Notes on a minibinder for the molybdopterin synthase catalytic subunit

A tryptophan on a beta strand marked the site, with a second tryptophan, a proline and a histidine nearby. The target was the catalytic subunit of molybdopterin synthase from Gammaproteobacteria, and the binder was a 66-residue miniprotein. All structures and binding outcomes here were computed, not measured.

Target sequence: MFTLSLEPLEAEALKAKVINPQSGGFVAFEGWVRNHNQKKEVTELHYEAHEKLAVQVGNAIMQDAMNKFDINLAYCCHRVGRLAIGDMAIWVGVSSDHRKAAFAACEYILNQTKAKVPIWKNEFYQNGESGWVEANL

Starting binder sequence: DHREFLRKLQRVFDLFMEAAEGDKEAERELRALAAELRREDPTLKVEIGEEELRVEFHGKTIVLPR

Backbone model:
């Protein structure tokens, strides 16, 4: 399942979506807003998305991961809107029988999301400049 | 600012979906808007084909079938 959120991401609530009795392993990734990029001090980030297409493309990625990897459950949530330093921008979680598939699927979902989902990051700097950047999680 | 540019880019996706359903006016608006956005930011790549829309912008590639 792939979702967008205008609200702060809560790791325990997200983890609960992939907990199940069949799984012996769980892997998650949290992407956070850093205070710097390209030697500039970052003051805030904005994530903007085409919501309908982001959900559609994102869920296709999740289904593809379920087909390619031996995993039980996977969930991805990307925050949109204004984010402050230290906020969680993305959470990816995978549960599986054994750890190897969970690591591989988690990385696959993250890389495909970065490459294919219509979510763009605009960074704001202390000097008042702003710019679109590639998604760096 | 970048918010208005992104709003227009999101409109490109909406117009493409309307054009894919047979809306000829949406097809013309789509092509006009794509041309406007390319002039605003030359790093934007938009290909409006018979089978798909392909958009490349800031390290992302978005492909929508008709």
């Amino acid at each position: 399942m792939f979702t967008l959120s205008l609200e702060p991401l809560e790791a325990e609530a997200l983890k609960a979506k992939v907990i199940n009795p069949q799984s012996g392993g769980f892997v998650a990734f949290e992407g956070w807003v850093r205070n710097h990029n390209q030697k500039k001090e970052v003051t805030e980030l904005h994530y903007e998305a085409h919501e309908k297409l982001a959900v559609q493309v994102g869920n296709a990625i999740m289904q593809d991961a379920m087909n390619k990897f031996d995993i039980n459950l996977a969930y991805c949530c990307h925050r949109v809107g204004r984010l402050a330093i230290g906020d969680m921008a993305i959470w990816v979680g995978v549960s599986s029988d054994h750890r190897k598939a969970a690591f591989a699927a988690c990385e696959y979902i993250l890389n495909q999301t970065k490459a294919k989902v219509p979510i763009w990051k605009n960074e704001f700097y202390q000097n008042g400049e702003s710019g679109w950047v590639e998604a760096n999680l | 600012d970048h918010r208005e540019f992104l709003r227009k880019l999101q409109r490109v996706f909406d117009l493409f979906m309307e054009a894919a359903e047979g809306d000829k006016e949406a097809e013309r608006e789509l092509r006009a808007l794509a041309a406007e956005l390319r002039r605003e930011d030359p790093t934007l790549k938009v290909e409006i084909g018979e089978e798909e829309l392909r958009v490349e912008f800031h390290g992302k590639t978005i492909v929508l079938p008709r």

In the starting model, the binder's first helix laid H2, L6, L9, Q10, F13 and D14 along a target surface that included H50, W120 and W132. Binder F57, on the second strand, touched both tryptophans, while the third strand ran beside target residues T113 to W120. Each variant was made from the baseline, meaning the best design so far, and compared with it.

Versus the baseline, the H58->Y/I62->D variant was predicted to be a much weaker binder. Loop residue H58 had rested on target W132, and I62, in the third strand, on target K116, P118 and W120. The variant could not be placed reliably on the target. A carboxylate would plausibly suit the nonpolar proline and indole rings poorly, but its effect was not separated from that of the tyrosine. The starting design was kept.

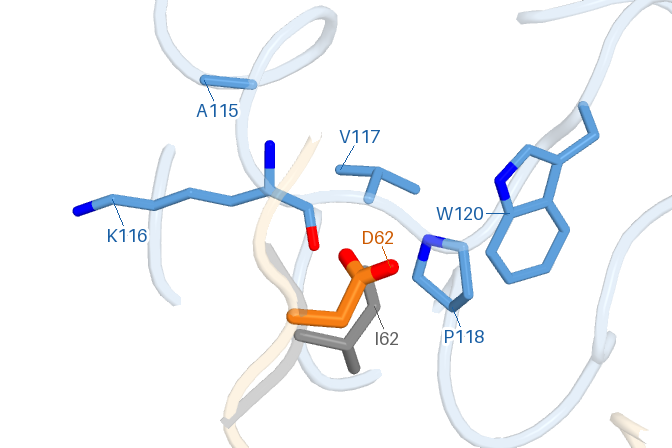
Binder I62->D, laid onto the earlier design's pose, with the old side chain gray, the new one orange and target A115, K116, V117, P118 and W120 blue. Throughout, dashed lines are the polar contacts of just the one model drawn; the text goes by what most predictions agree on, which may be fewer bonds.

L6->N/D14->K seemed to diminish predicted affinity. On the first helix, L6 had covered target E48, W120 and W132, and D14 had hydrogen-bonded to target H50. No dependable pose emerged, so lost nonpolar cover and a lost hydrogen-bond acceptor were only possible explanations. Neither mutation was retained.

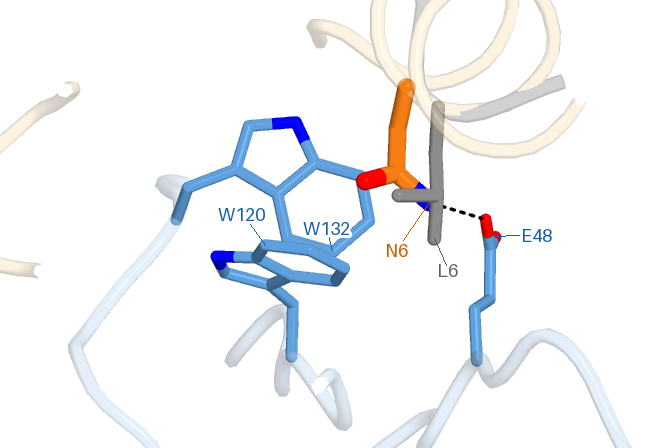
Binder L6->N beside target E48, W120 and W132.

The computed annotation for R3->L/G59->N was roughly affinity-neutral. R3, in the first helix, had only grazed target H46, E48 and W132, whereas leucine settled against E48 and W132. Loop position 59 stayed at the fringe of the interface. Binder K60 lost its hydrogen bond to the target T113 backbone and its packing on V117, so small gains and losses may have cancelled. The baseline stood.

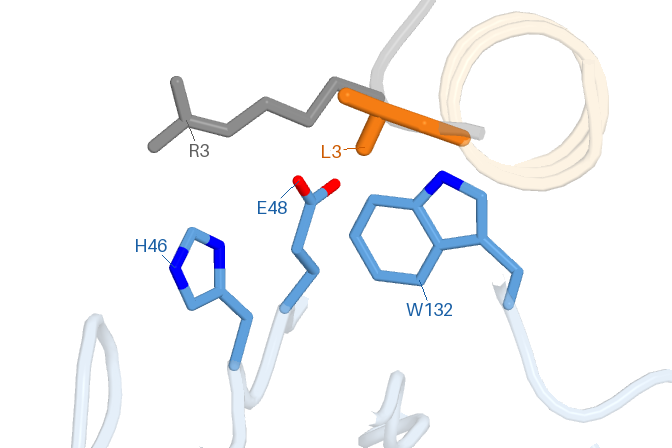
Binder R3->L near target H46, E48 and W132.

Within the binder, the D14->Q/T61->W change decreased modelled affinity. D14 had bonded to target H50, and T61, in the third strand, had paired backbone to backbone with target A115. The variant's placement was uncertain. Altering the histidine's partner or replacing a strand-favoring threonine with a bulky ring could each have been responsible, and both mutations were dropped.

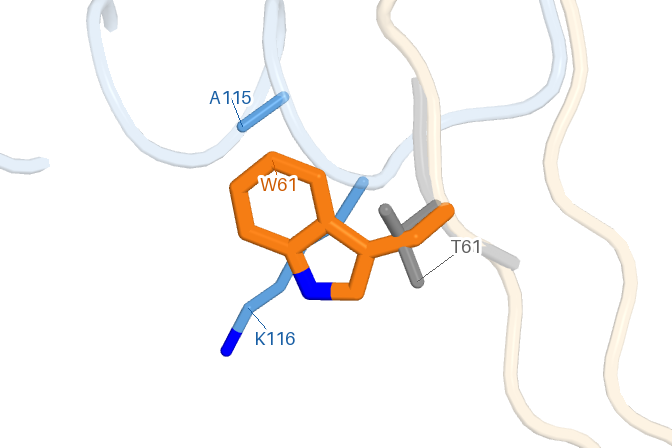
Binder T61->W next to target A115 and K116.

Against the baseline, Q10->N/H58->K was predicted to be the stronger binder. The shorter amide at helix position 10 gave up a hydrogen bond to the target A49 backbone but still touched H50. In the loop, K58 kept the contact with target W132, added one with E134 and formed a backbone hydrogen bond with A135. Binder K60 also gained packing on target A115. Closer pairing of the loops may have outweighed the lost bond, though neither mutation was tested alone. Both entered the baseline.

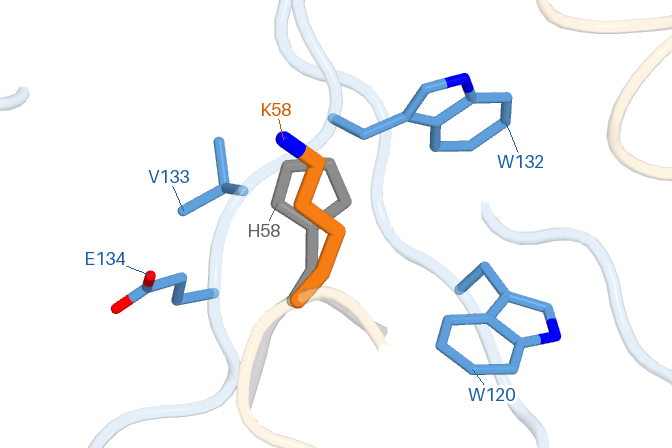
Binder H58->K with target W120, W132, V133 and E134.

K60->D/I62->Q appeared to cut predicted affinity sharply, and no credible pose was found. K60 had donated hydrogen bonds to the backbone of target K114, V117 and I119 while lying against W120, and I62 had covered target P118 and W120. Backbone carbonyls suit a lysine's ammonium group, whereas a short, negative aspartate can neither reach as far nor donate to them. Glutamine may have added a cost by bringing an amide onto nonpolar rings. The pair was discarded.

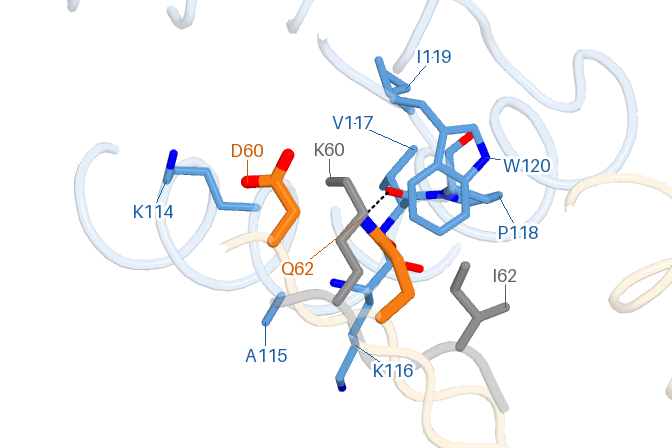
Binder K60->D/I62->Q along the target stretch from K114 to W120.

H2->Y/T61->V was annotated as about neutral for predicted affinity. Near the start of the first helix, tyrosine still leaned on target W132 but lacked the histidine's hydrogen bond to it. Valine preserved the main-chain bond to target A115, as might be expected of a beta-branched residue shaped like threonine. Binder K60 lost its bond to the target I119 backbone. The baseline was unchanged.

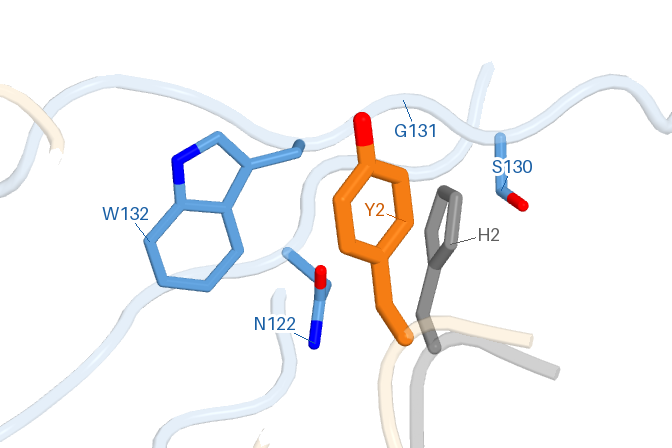
Binder H2->Y near target N122, S130, G131 and W132.

The L6->N/N10->Y change lowered the binder's computed affinity. N6 hydrogen-bonded to target E48 and touched W132, but no longer reached W120. Y10 spread over target E48, A49, H50 and W120 and bonded to the backbone of E48 and A49. Elsewhere, binder F13 gained contact with target W120, while R3 lost its salt bridge to target E48 and K58 its contact with target E134. The tyrosine's new contacts perhaps could not offset these losses and the cost of a small polar residue beside the tryptophans. Neither mutation was kept.

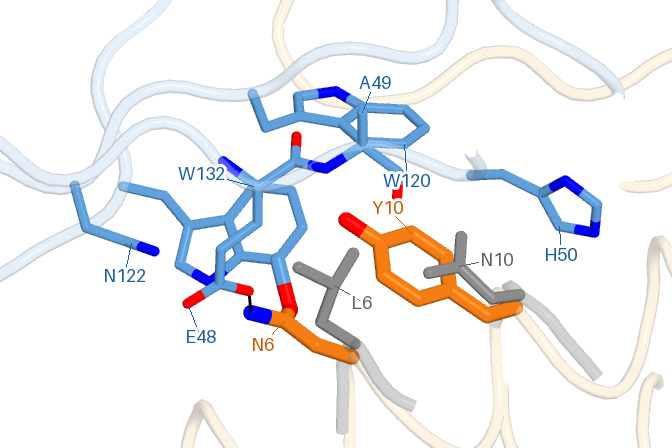
Binder L6->N/N10->Y facing target E48, A49, H50, W120 and W132.

Compared with the baseline, H2->R was predicted to bind about equally well. Arginine stayed against target W132 without the histidine's hydrogen bond. As with tyrosine, this suggested that the bond contributed little in this baseline. Histidine was retained.

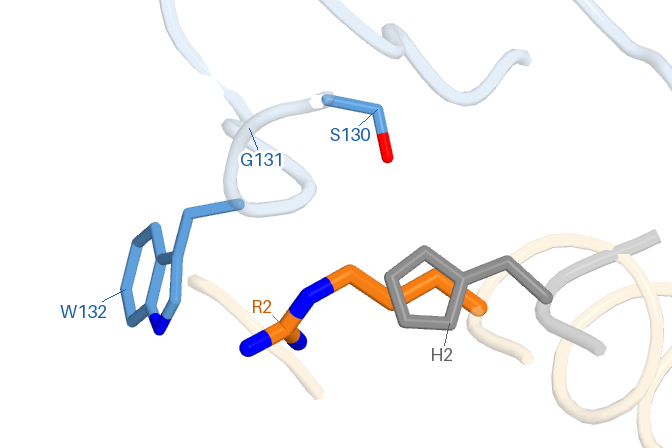
Binder H2->R beside target S130, G131 and W132.

D14->Y/L64->F seemed to weaken modelled binding severely. D14 had touched and hydrogen-bonded to target H50, and L64, in the third strand, had rested on target L53. No trustworthy pose remained to show the cause. Tyrosine removed the carboxylate beside the histidine, and either new ring may have been too bulky for its place. Both mutations were set aside.

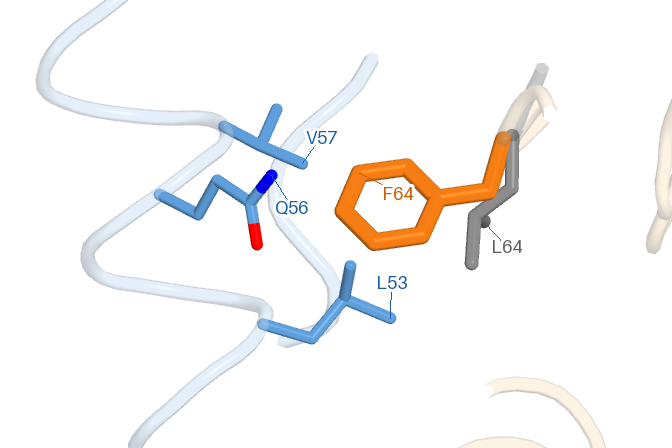
Binder L64->F near target L53, Q56 and V57.

The computed annotation for L6->W was strongly affinity-enhancing. The indole kept leucine's contacts with target E48, W120 and W132 and extended to A49 and H50. Along the same helix, binder H2 gained contact with target N122 and F124, and binder F5 with target W132. As the only mutation, it could be credited with the gain, probably because a broad aromatic ring filled the space by the target tryptophans more completely. This variant became the baseline.

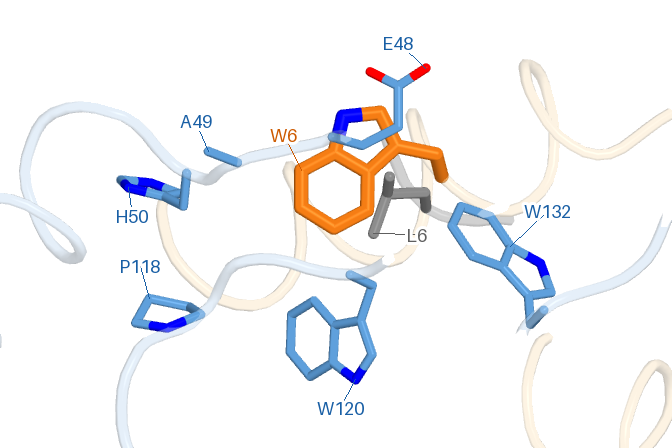
Binder L6->W among target E48, A49, H50, P118, W120 and W132.

Within the binder, D14->Y/G59->K greatly decreased predicted affinity. D14 had bonded to target H50, and the backbone of loop residue G59 to target E134. The variant found no convincing position. Tyrosine at 14 had now appeared in two large losses, which cast suspicion on it, although replacing a flexible glycine could also have strained the loop. The baseline was kept.

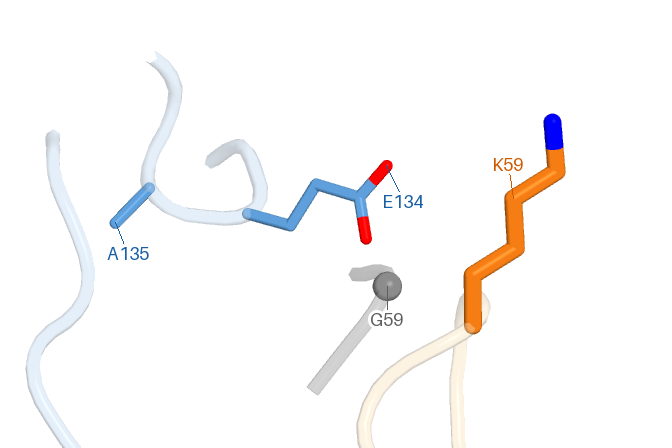
Binder G59->K beside target E134 and A135.

Versus the baseline, H2->R/A32->D was computed to be a far weaker binder. H2 had lain against target N122, F124 and W132, whereas arginine kept only W132 of these and turned to hydrogen-bond with S130. Binder F5 lost contact with target W132, M17 with target L53, and F57 lost its backbone bond to target W120. Position 32, in the second helix, made no lasting target contact before or after. Since arginine had been tolerated earlier, either histidine mattered more alongside W6 or aspartate disturbed the binder's own fold, as far as could be inferred. Neither mutation was carried forward.

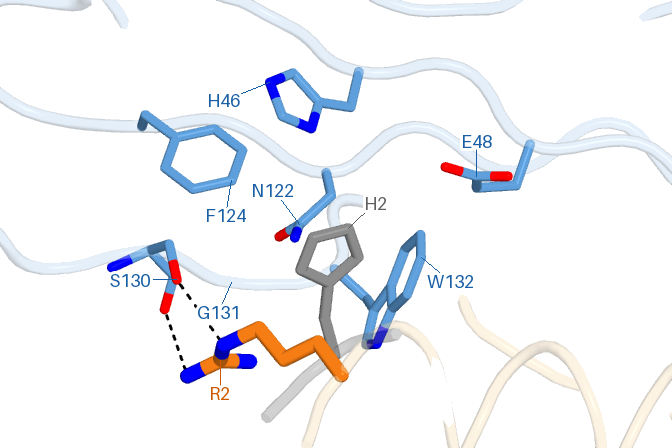
Binder H2->R with target H46, E48, N122, F124, S130 and W132.

M17->L/I62->V seemed to enhance predicted affinity. Leucine in the first helix kept methionine's contact with target L53. Valine still covered target P118 and W120 but gave up isoleucine's contacts with K116 and V117. Binder H2 gained contact with target E48, F13 with target P118 and K58 with target V133, while K60 lost packing on target K114 and A115. Shorter nonpolar side chains may have let their neighbors settle more snugly, though the credit could not be divided. Both joined the baseline.

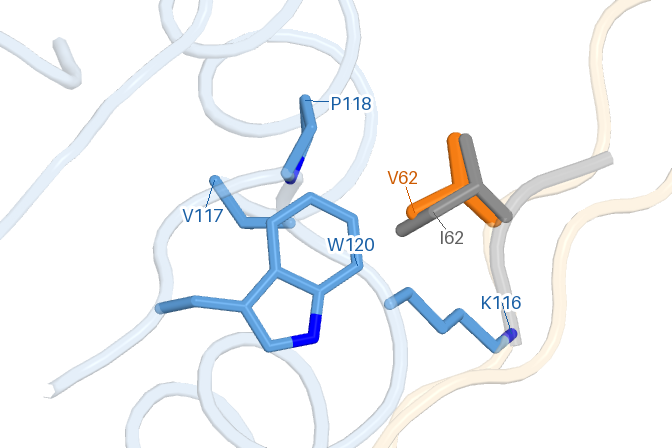
Binder I62->V against target K116, V117, P118 and W120.

T61->L/V62->Q was annotated as strongly affinity-reducing in the model. Leucine lost the main-chain bond to target A115 and only brushed A115 and K116. Glutamine stayed on target P118 and W120 and bonded to the K116 backbone, but binder H2 came away from target E48, and F13 from target P118. The new bond apparently did not compensate, perhaps because the strand sat less well without its two beta-branched residues. The pair was rejected.

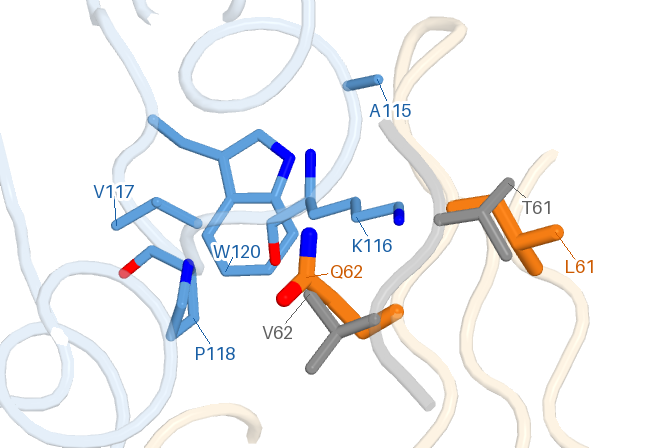
Binder T61->L/V62->Q beside target A115, K116, V117, P118 and W120.

The N10->L/K60->E change steeply reduced computed affinity and left the pose unresolved. N10 had only skimmed target A49 and H50, while K60 had bonded to the backbone of target T113, K114, V117 and I119. A negative charge facing those carbonyls was the likelier cause, consistent with the earlier aspartate variant, though neither acid was tested alone. The baseline stood.

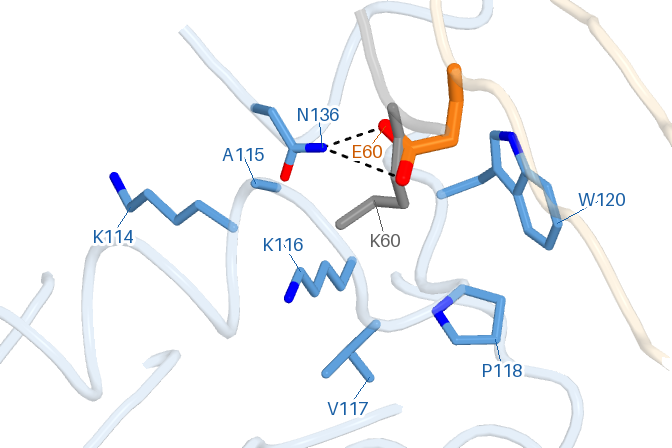
Binder K60->E near target K114, A115, K116, V117, P118 and W120.

Against the baseline, N10->D was predicted to be about as good a binder. Aspartate, like asparagine, made only glancing contact with target A49 and H50. A side chain of similar size at so loosely engaged a position probably changed little, despite its charge. Asparagine stayed.

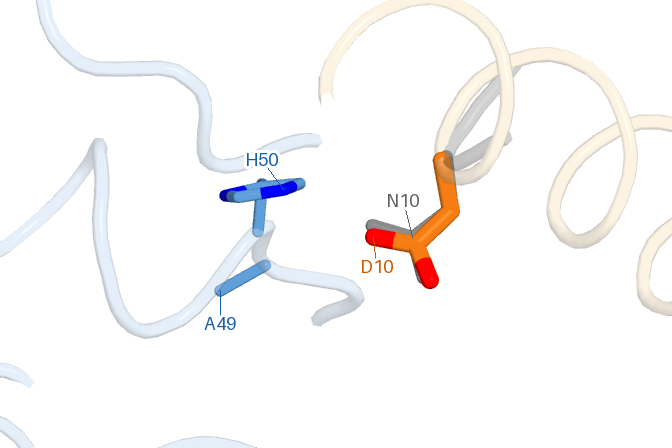
Binder N10->D next to target A49 and H50.

F13->T appeared to diminish modelled affinity drastically. From the first helix, phenylalanine had spanned target H50, L53, P118 and W120, and with threonine the binder could not be placed with any certainty. This single mutation implied that the large ring was needed to cover that mostly nonpolar patch. Phenylalanine was retained.

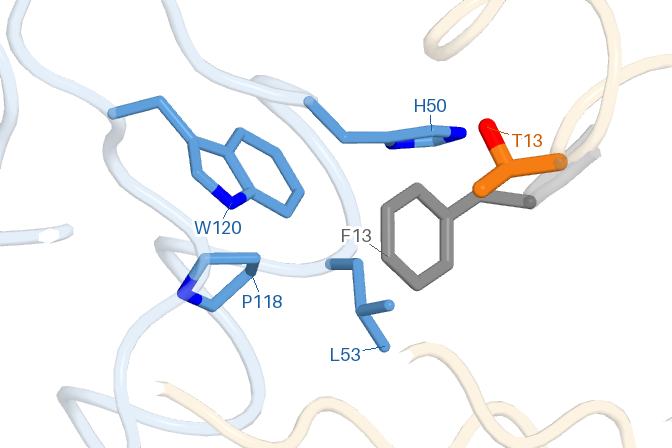
Binder F13->T facing target H50, L53, P118 and W120.

The predicted annotation for W6->Y/F57->I was strongly affinity-reducing. Tyrosine kept both target tryptophans and bonded to the K121 backbone, but lost E48, A49 and H50. Isoleucine also touched both tryptophans, without the backbone bond to W120. Binder H2 left target H46 and E48 for G131, while R7 gained a salt bridge to target E48 and N10 a contact with target H50. These exchanges suggested a shifted helix, for which either mutation could have been responsible. Both were dropped.

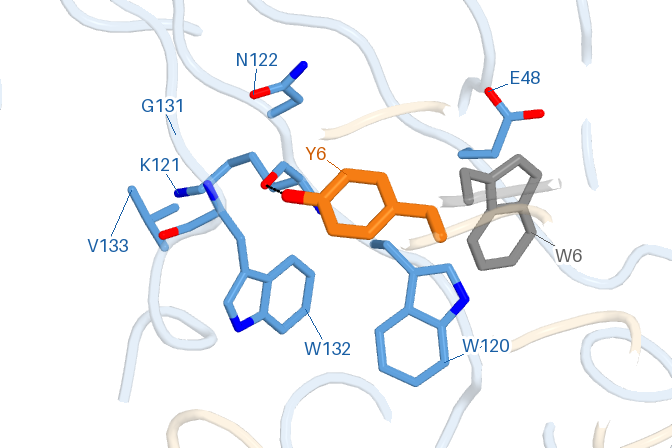
Binder W6->Y with target E48, W120, K121, N122 and W132.

The best design overall carried L6->W/Q10->N/M17->L/H58->K/I62->V. It was predicted to bind far better than the starting design, and its interface was modelled with confidence.

Final binder sequence: DHREFWRKLNRVFDLFLEAAEGDKEAERELRALAAELRREDPTLKVEIGEEELRVEFKGKTVVLPR

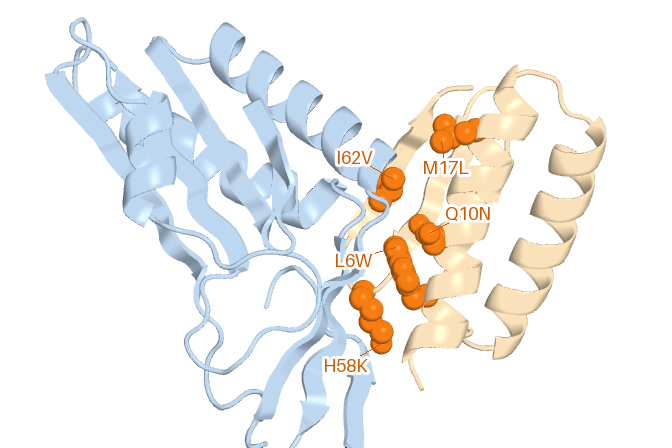
The whole final complex, with the target pale blue, the binder pale orange and the side chains that differ from the start as orange spheres.

The predictions favored a binder that covered target W120 and W132 with large nonpolar side chains: tryptophan at binder position 6 and phenylalanine at 13 and 57, supported by F5 and L9. They also favored a compact nonpolar residue at 62 over target P118, and leucines at 17 and 64 against target L53. The preferred polar anchors were lysine at 60, donating to the target backbone between T113 and I119, and aspartate at 14 beside target H50. Binder K58, G59 and a beta-branched residue at 61 supplied main-chain hydrogen bonds, and position 10 accepted asparagine or aspartate. The clearest thing to avoid was a small polar residue at 13. On the evidence of paired mutations, the predictions also disfavored acids at 60, polar residues at 62, asparagine at 6, replacement of D14 and bulky side chains at 61.